# A nanobody against a Bacillota oxidoreductase

## The starting interface

We began with a 120-residue nanobody set against a largely helical face of an NAD(P)-dependent oxidoreductase from Bacillota, of which the sequence here may be a single domain.

Target: MMKIGFIGVGVMGKGMVKNLCKANYDVSIYTRTKDKVLDILDQVTWCDSIKECVKDKDIIMTMVGFPKDVEEVYFESDGIIENVNPNSILIDFTTSTPCLSQKIYKICKDKQIFSLDAPVSGEILVH

Starting nanobody: QVQLQESGGGLVQAGGSLRLSCAASGSFFSDYPLDWDRQAPGKQRELVATIISGRHLYYADSVKGRFTISRDNAKNTVYLQMNSLKPEDTAVYYCNADQNVTPGYFIDYWGQGTQVTVSS

A model of the two together, with the target as the first chain:
């Protein structure tokens, strides 16, 4: 079973997590505000830190707000790059800058981690 | 437009130190991500160190703790301080800067390289 660590569970991120659970993936999540994801906690494994969320995963997915947030979750000392296992696949769905995406790619290549950027096309759920 | 010129390479005994410099000419902007890469004979070019945003740095595992990347924006210069050098550090060292042009496109700039040779 594919193990997924998902970081950044805002509006669009929660939608993606729900779809992954419907597809019967083993999903662990980390996000800053647990109160915003209480409705899905019975479907996922909650993680208190990025380190916990990325440990022993096949795929790491990120869906955060801005390029600065991407930089923080990837490169802080308690972030993804310092804590992810080799041979993991990283997919960033955030709309990031080309240079930041290139740096993530070069660093992942150096660490034998596969990386992709797949910016979401901007489909918005309207209430 | 940016032109990059590396300097400070040379021959050094194992355990020694060198400081590489990368001078930028033309327009240079302090928020450009900056790298040092290296290429040994017969090998692929590999990442050595990078300045991602001025606050976040990355070092390849093979050089972590021995090499330090830094930037002096007043001089438009990036440095690589190399301590405890090993024969396996022998390579041509290249400076690289990346510039975002549009949301989907960037330009990278490379220097000509400087040779570092570490004798046993």
């Amino acid at each position: 079973m594919m193990k997924i660590g998902f970081i950044g569970v805002g509006v669009m991120g929660k939608g993606m997590v729900k779809n992954l659970c419907k597809a019967n993936y083993d999903v662990s999540i980390y996000t800053r505000t647990k109160d915003k994801v209480l409705d899905i906690l019975d479907q996922v494994t909650w993680c208190d830190s990025i380190k916990e969320c990325v440990k022993d995963k096949d795929i790491i997915m990120t869906m955060v707000g801005f390029p600065k947030d991407v930089e923080e979750v990837y490169f802080e000392s308690d972030g993804i790059i310092e804590n992810v296992n080799p041979n993991s696949i990283l997919i960033d769905f955030t709309t990031s800058t080309p240079c930041l995406s290139q740096k993530i790619y070069k660093i992942c290549k150096d660490k034998q981690i596969f990386s992709l950027d797949a910016p979401v096309s901007g489909e918005i759920l309207v209430h | 437009q940016v032109q990059l010129q590396e300097s400070g390479g040379g021959l050094v005994q194992a355990g020694g130190s060198l400081r590489l410099s990368c001078a930028a000419s033309g327009s240079f902007f302090s928020d450009y991500p900056l790298d040092w890469d290296r290429q040994a004979p017969g090998k692929q070019r590999e990442l050595v160190a990078t300045i991602i945003s001025g606050r976040h740095l990355y070092y390849a595992d093979s050089v972590k703790g021995r090499f330090t990347i830094s930037r002096d924006n007043a001089k438009n210069t990036v440095y690589l301080q190399m301590n405890s050098l090993k024969p396996e550090d022998t390579a041509v060292y290249y400076c690289n800067a990346d510039q975002n042009v549009t949301p989907g496109y960037f330009i990278d700039y490379w220097g000509q390289g400087t040779q570092v040779t570490v004798s046993s």

Residues are numbered sequentially along each chain, not by an antibody scheme. All structures and binding outcomes here came from computer prediction, and none was measured.

In the middle of the interface, the binder's Asp35, Asp37 and Asp98 formed salt bridges with the target's Lys103 and Lys106. To one side, CDR2 covered the target's Glu71, Phe75, Glu76 and Ile107, and reached Asp110 and Lys111. To the other, CDR3 lay against the target's Pro98, Cys99 and Gln102. Each step that followed was made on the best design so far and compared with it.

## The CDR3 loop and the CDR2 turn

Our first step was Asn100Ser/Thr102Asp/Tyr105Phe, and it gave a far poorer predicted binder. The binder's Asn100 had rested on the target's Cys99 and hydrogen bonded to its backbone, while Thr102 and Tyr105 only grazed the target's Pro98. The variant could not be placed reliably, so there were no new contacts to inspect. Serine may have been too short to do the asparagine's job, but any of the three substitutions could have been responsible.

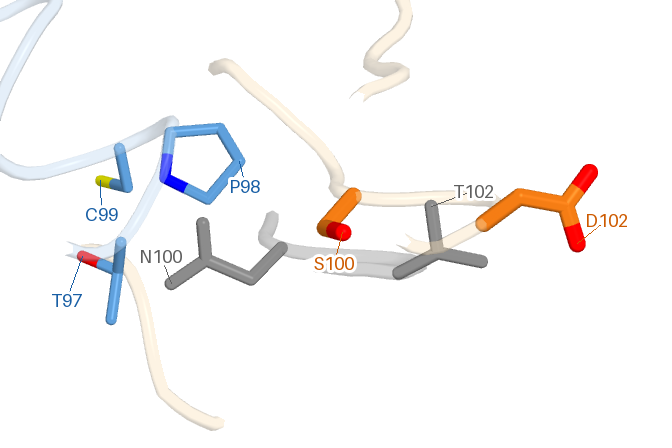
Asn100Ser and Thr102Asp near the target's Thr97, Pro98 and Cys99, with old side chains in gray, new ones in orange and target residues in blue. Only one of the repeated predictions is pictured each time, with dashes for its possible hydrogen bonds; the text follows the consensus of the predictions, so the two can differ.

Next came Arg55Gly in CDR2, which underperformed in silico. The arginine had sat near the target's Lys68, so removing it might have been expected to relieve repulsion between positive charges. Yet the model found no dependable placement. One possible reason is that a second glycine, directly after the binder's Gly54, made the turn too flexible.

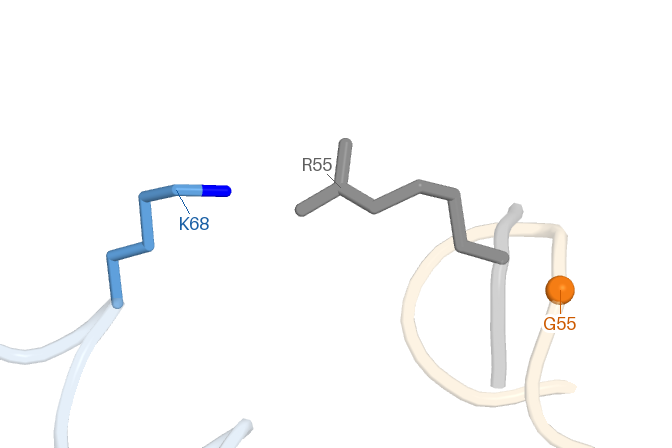
Arg55Gly and the target's Lys68.

With Ser53Gln, in the same loop, the modelled interface deteriorated sharply. The serine had hydrogen bonded to the target's Glu71. Glutamine can also donate a hydrogen bond, but it is considerably longer and may not have fitted there. That remained a guess, because the variant's position on the target was uncertain.

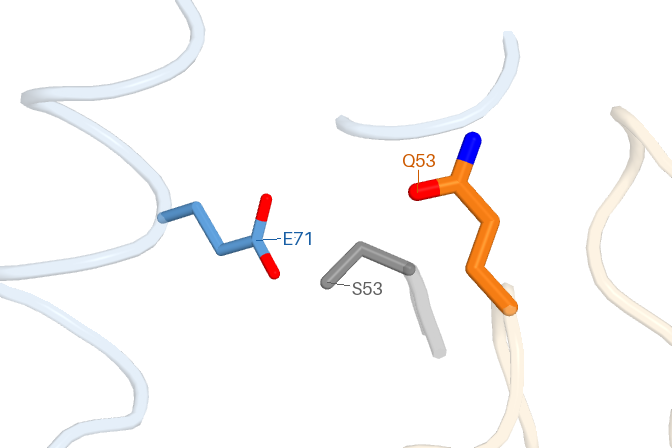
Ser53Gln beside the target's Glu71, with the variant overlaid on the earlier design's pose.

## Around the target's Cys99 and Lys103

Pro33Ile/Asn100Asp/Gly104Ser was a predicted gain. In CDR1, Pro33 had leaned on the target's Lys103, and the isoleucine reached Cys99 as well. In CDR3, Asp100 kept the asparagine's contacts with Cys99 and added a hydrogen bond to the target's Thr97. Ser104, like the glycine before it, hardly met Pro98. Farther away, the binder's Tyr58 picked up the target's Ile81, while Ile52 lost Ile107.

Aspartate is about the size of asparagine, and its carboxylate is well suited to accepting hydrogen bonds from a hydroxyl or backbone amide at the start of a helix. That was an appealing explanation, but the substitutions were not tested separately. All three were carried forward.

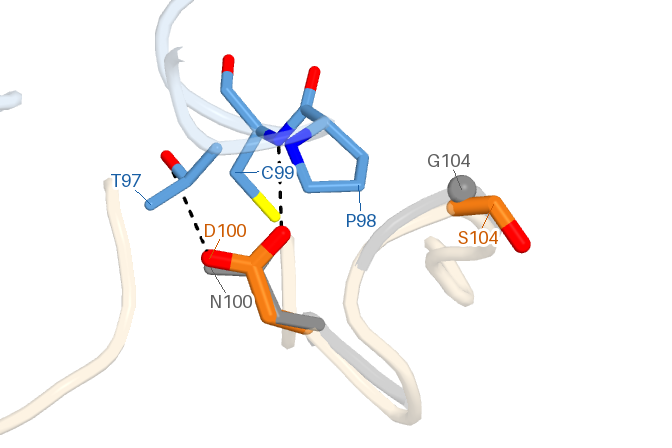
Asn100Asp and Gly104Ser with the target's Thr97, Pro98 and Cys99.

Asp35Ser/Ser53Gly/Thr102Leu was then computed to be strongly unfavorable. The binder gave up the carboxylate that paired with the target's Lys103 and Lys106, along with the hydroxyl that bonded to Glu71. Thr102 had been only marginally involved. Losing an acid opposite two lysines was a plausible cost, as was loosening CDR2 with glycine, but with no trustworthy model of the complex we could not apportion the blame.

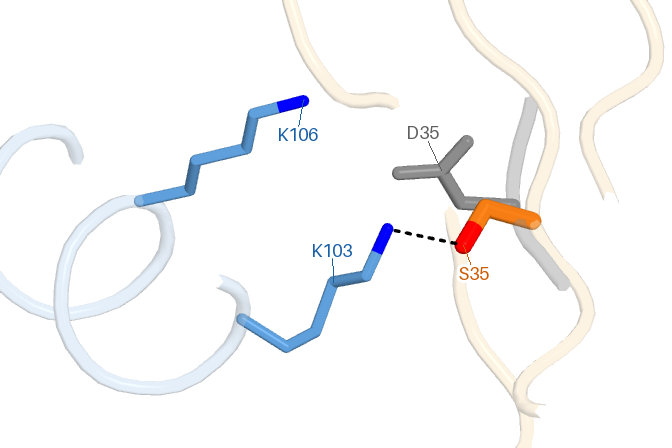
Asp35Ser opposite the target's Lys103 and Lys106.

## CDR2 on the patch around Phe75 and Ile107

Tyr58Ser produced a large predicted loss. The tyrosine had lain against the target's Ile81, Ile107 and Lys111 and hydrogen bonded to Asp110. Serine keeps a hydroxyl but has neither the ring's reach nor its nonpolar surface, which probably explains why the variant had no convincing position on the target.

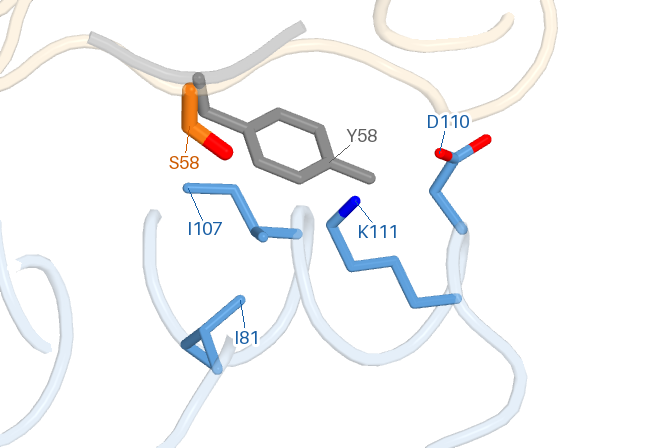
Tyr58Ser with the target's Ile81, Ile107, Asp110 and Lys111.

At the same position, Tyr58Trp performed about equally in silico. Of the tyrosine's partners, tryptophan retained only Ile107, and the binder's Asp35 and Leu47 both let go of the target's Lys106. Taken with the serine result, this suggested that a large ring against Ile107 mattered more than the hydrogen bond to Asp110. Tyrosine stayed.

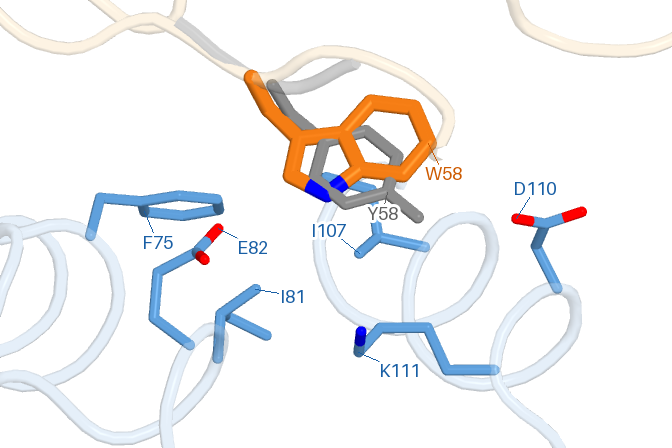
Tyr58Trp among the target's Phe75, Ile81, Glu82, Ile107, Asp110 and Lys111.

With Ile52Phe, the modelled interface improved. Isoleucine had contacted the target's Glu71, Phe75 and Lys103, and phenylalanine held these while extending to Leu100 and Ile107. A flat ring plausibly filled this site better, since the site is lined by hydrophobic residues and the aliphatic stems of charged ones.

The surrounding loop adjusted too. The backbone of the binder's Gly54 bonded to Glu71, and His56 met the target's Glu72. The hydrogen bonds from Ser53 to Glu71 and from His56 to Glu76 disappeared, so neither seemed indispensable. A like-charge approach between the binder's Glu46 and the target's Asp110 also went away. Phe52 joined the best design so far.

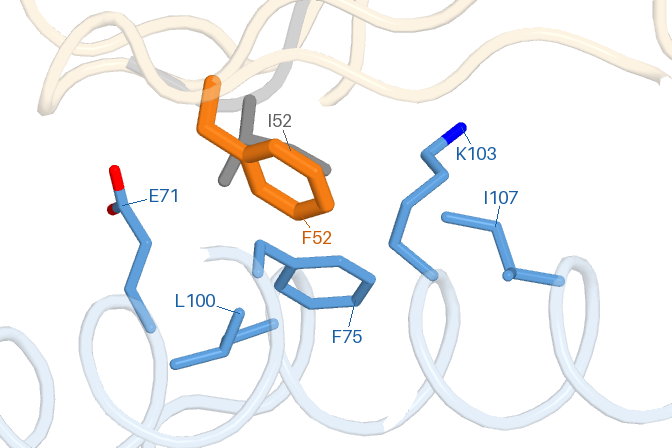
Ile52Phe with the target's Glu71, Phe75, Leu100, Lys103 and Ile107.

Arg55Met left predicted binding essentially unchanged. By now the arginine only skimmed the target's Glu71, and methionine did the same. The positive charge therefore appeared dispensable, which fitted the idea that glycine's earlier trouble lay in the loop's flexibility. We continued with arginine.

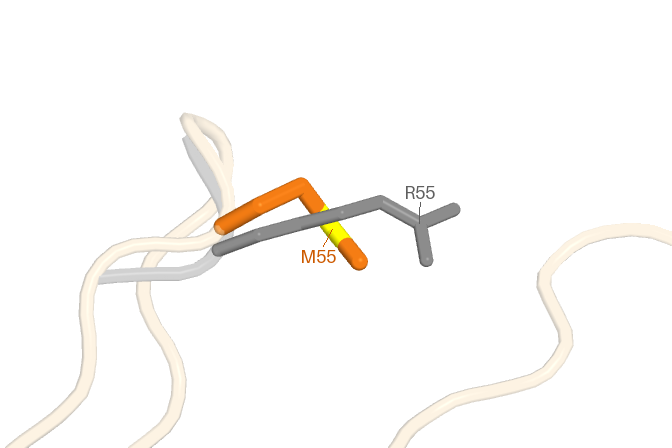
Arg55Met, with no target residue near enough to be drawn.

## CDR3 along the target's Thr97 to Lys103

Asp100Glu/Pro103Thr/Ser104Asn made a poorer predicted binder. Glu100 still hydrogen bonded to the backbone of the target's Cys99, and it lay across Thr97, Pro98 and Cys99, but the hydrogen bond to Thr97 was gone. The binder's residues 103 and 104 stayed at the fringe of Pro98. The longer acid may have overshot the geometry that suited aspartate, although removing a proline could also have relaxed the loop.

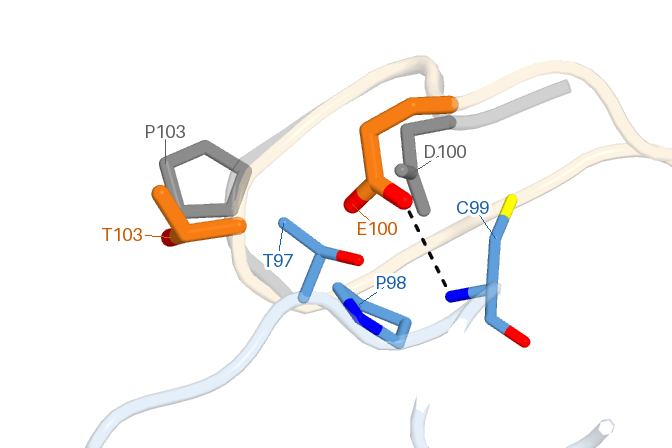
Asp100Glu and Pro103Thr near the target's Thr97, Pro98 and Cys99.

Asp98Glu, the same lengthening two residues away, outperformed the best design so far in silico. Both acids touched the target's Cys99 and formed a salt bridge with Lys103, so the contact changes lay elsewhere. The backbones of the binder's Arg55 and His56 gained hydrogen bonds to Glu71, and Tyr58 reached Phe75. Meanwhile Ile33 lost the target's Leu100, and Asp35 lost its close fit against Lys103 and its salt bridge to Lys106.

Perhaps the extra methylene let the binder keep its hold on Lys103 while CDR2 settled more closely around Glu71. Glu98 was retained.

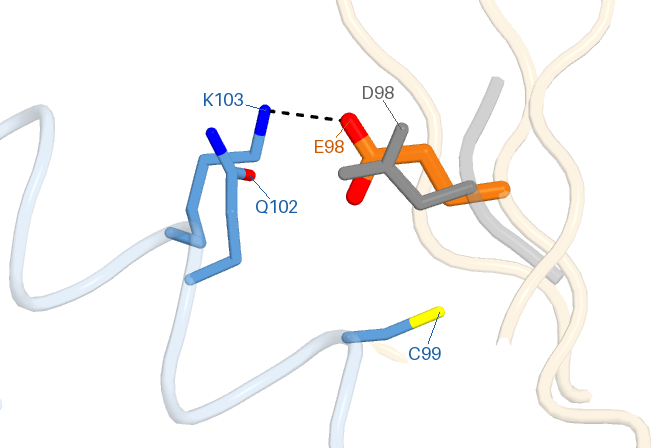
Asp98Glu with the target's Cys99, Gln102 and Lys103.

Next door, Gln99Glu was computed to be neutral. Both side chains made only glancing contact with the target's Cys99, and the added charge found no partner. Glutamine remained.

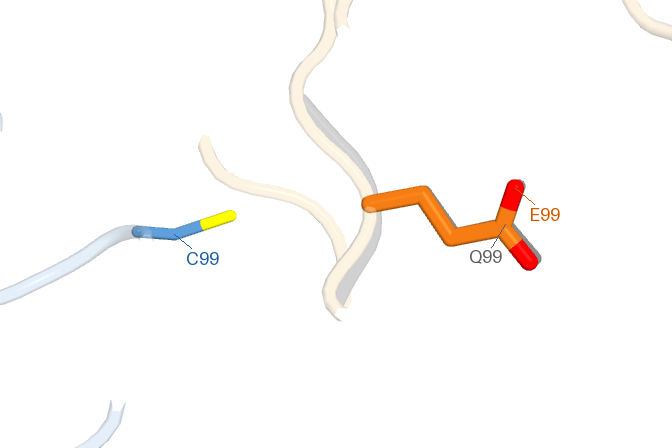
Gln99Glu beside the target's Cys99.

## CDR2 at Glu71, and neighboring CDR1

Leu57Arg brought no appreciable predicted change. Leucine and arginine alike were at the very edge of the target's Phe75, and the only new contact was between the binder's Ile33 and the target's Leu100. Tolerance of such different side chains suggested that position 57 contributed little directly. The substitution was not kept.

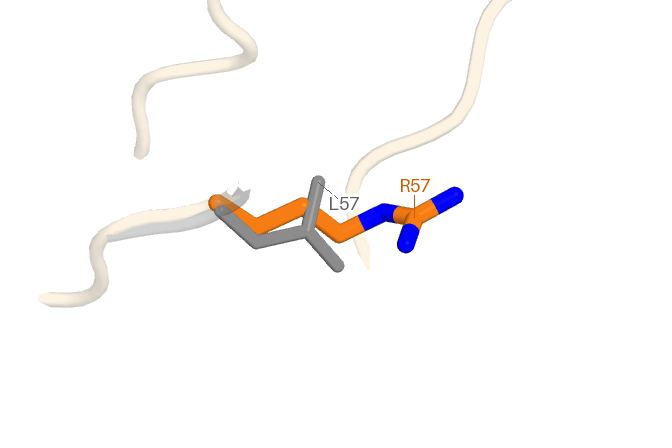
Leu57Arg, with no target residue within drawing range.

Phe52Trp was a far poorer predicted binder. The tryptophan kept the target's Phe75 and Lys103 but lost Glu71 and Leu100, and the backbone hydrogen bonds from the binder's Gly54, Arg55 and His56 to Glu71 all vanished. Asp35 regained its salt bridge to Lys106 and Tyr58 its bond to Asp110, while the binder's Glu46 again came close to that same target acid.

The likely reading was a size limit. Phenylalanine filled the site more fully than isoleucine, whereas the larger indole seemed to push the loop away from Glu71.

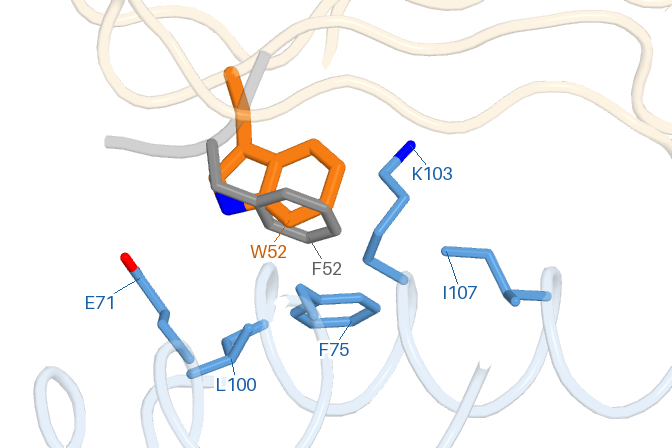
Phe52Trp with the target's Glu71, Phe75, Leu100, Lys103 and Ile107.

His56Tyr/Leu57Thr/Glu98Leu was computed to be unfavorable. Tyr56 covered the same target residues as histidine, namely Glu71, Glu72, Phe75 and Glu76, but made neither the side-chain nor the backbone hydrogen bond to Glu71. Leu98 touched Cys99 and Lys103 but could not form a salt bridge, and Thr57 remained peripheral.

Elsewhere, the binder's Arg55 lost its bond to Glu71 and Tyr58 left Phe75, while Asp35 recovered contacts with both lysines and Phe52 met Ile107. The pattern suggested that shape alone could not replace polar pairing, though the costs at positions 56 and 98 could not be separated.

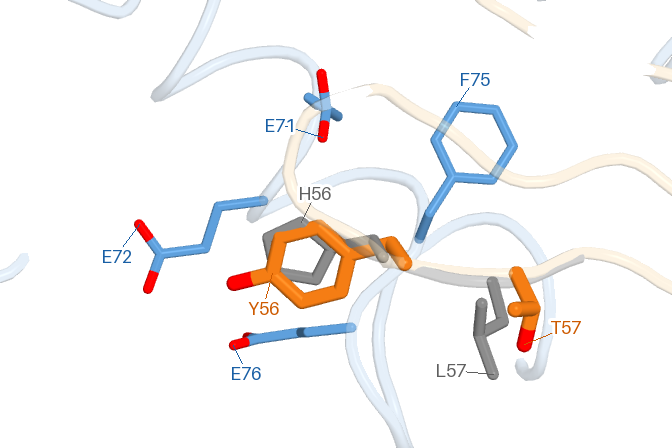
His56Tyr and Leu57Thr with the target's Glu71, Glu72, Phe75 and Glu76.

With Ile33Leu, the modelled interface held about level. Leucine kept the contact with the target's Cys99 and added Lys103, while the binder's Thr50 lost its contact with that lysine. It looked like an even trade between similar hydrophobic residues, and isoleucine stayed.

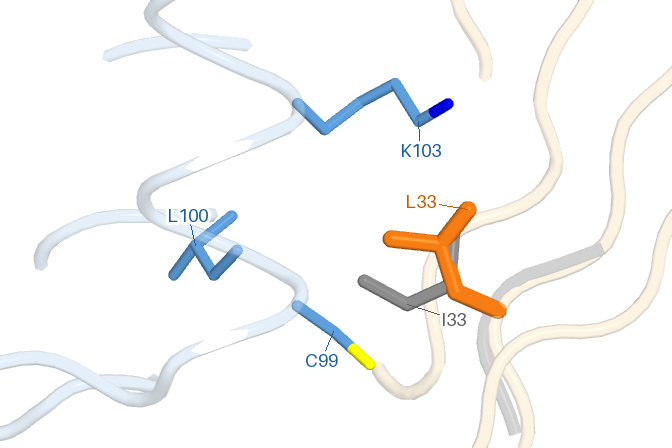
Ile33Leu with the target's Cys99, Leu100 and Lys103.

## The interface as a whole

The best design overall carried Pro33Ile/Ile52Phe/Asp98Glu/Asn100Asp/Gly104Ser. It was a far better predicted binder than the starting nanobody, although confidence in its modelled interface was only moderate.

Final nanobody: QVQLQESGGGLVQAGGSLRLSCAASGSFFSDYILDWDRQAPGKQRELVATIFSGRHLYYADSVKGRFTISRDNAKNTVYLQMNSLKPEDTAVYYCNAEQDVTPSYFIDYWGQGTQVTVSS

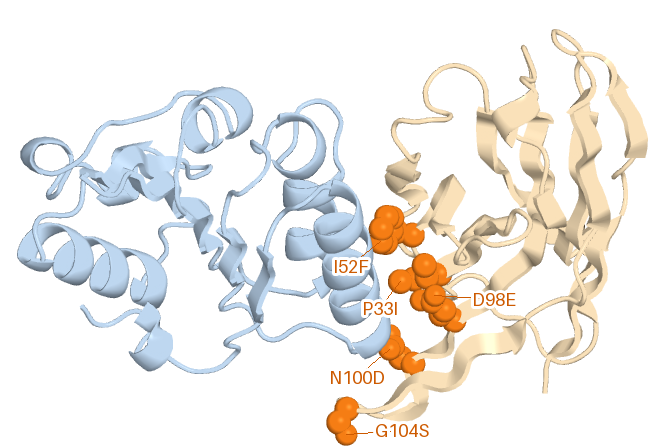
The whole final complex, with the target in pale blue, the binder in pale orange and side chains that differ from the start as orange spheres.

So what did this target want? The predictions favored aromatic rings on the patch around its Phe75 and Ile107: phenylalanine at binder position 52, and tyrosine or tryptophan at 58. They also favored a CDR2 turn that offered backbone hydrogen bonds to the target's Glu71, with His56 adding its side chain.

Opposite the target's Lys103, the preferred design presented acids, Asp35 and Glu98, with glutamate favored over aspartate at 98. At the target's Thr97 and Cys99 it used a short hydrogen-bond acceptor, Asp100, with isoleucine or leucine at 33 also against Cys99. The support for positions 35, 56 and 100 came only from combined substitutions. Binder positions 55, 57 and 99 each tolerated a change of charge without benefit.

The predictions argued against tryptophan at 52, glutamine at 53, glycine at 55 and a small side chain such as serine at 58. More tentatively, they discouraged removing the acids that faced Lys103, replacing His56 with tyrosine, or changing the length of the side chain at 100.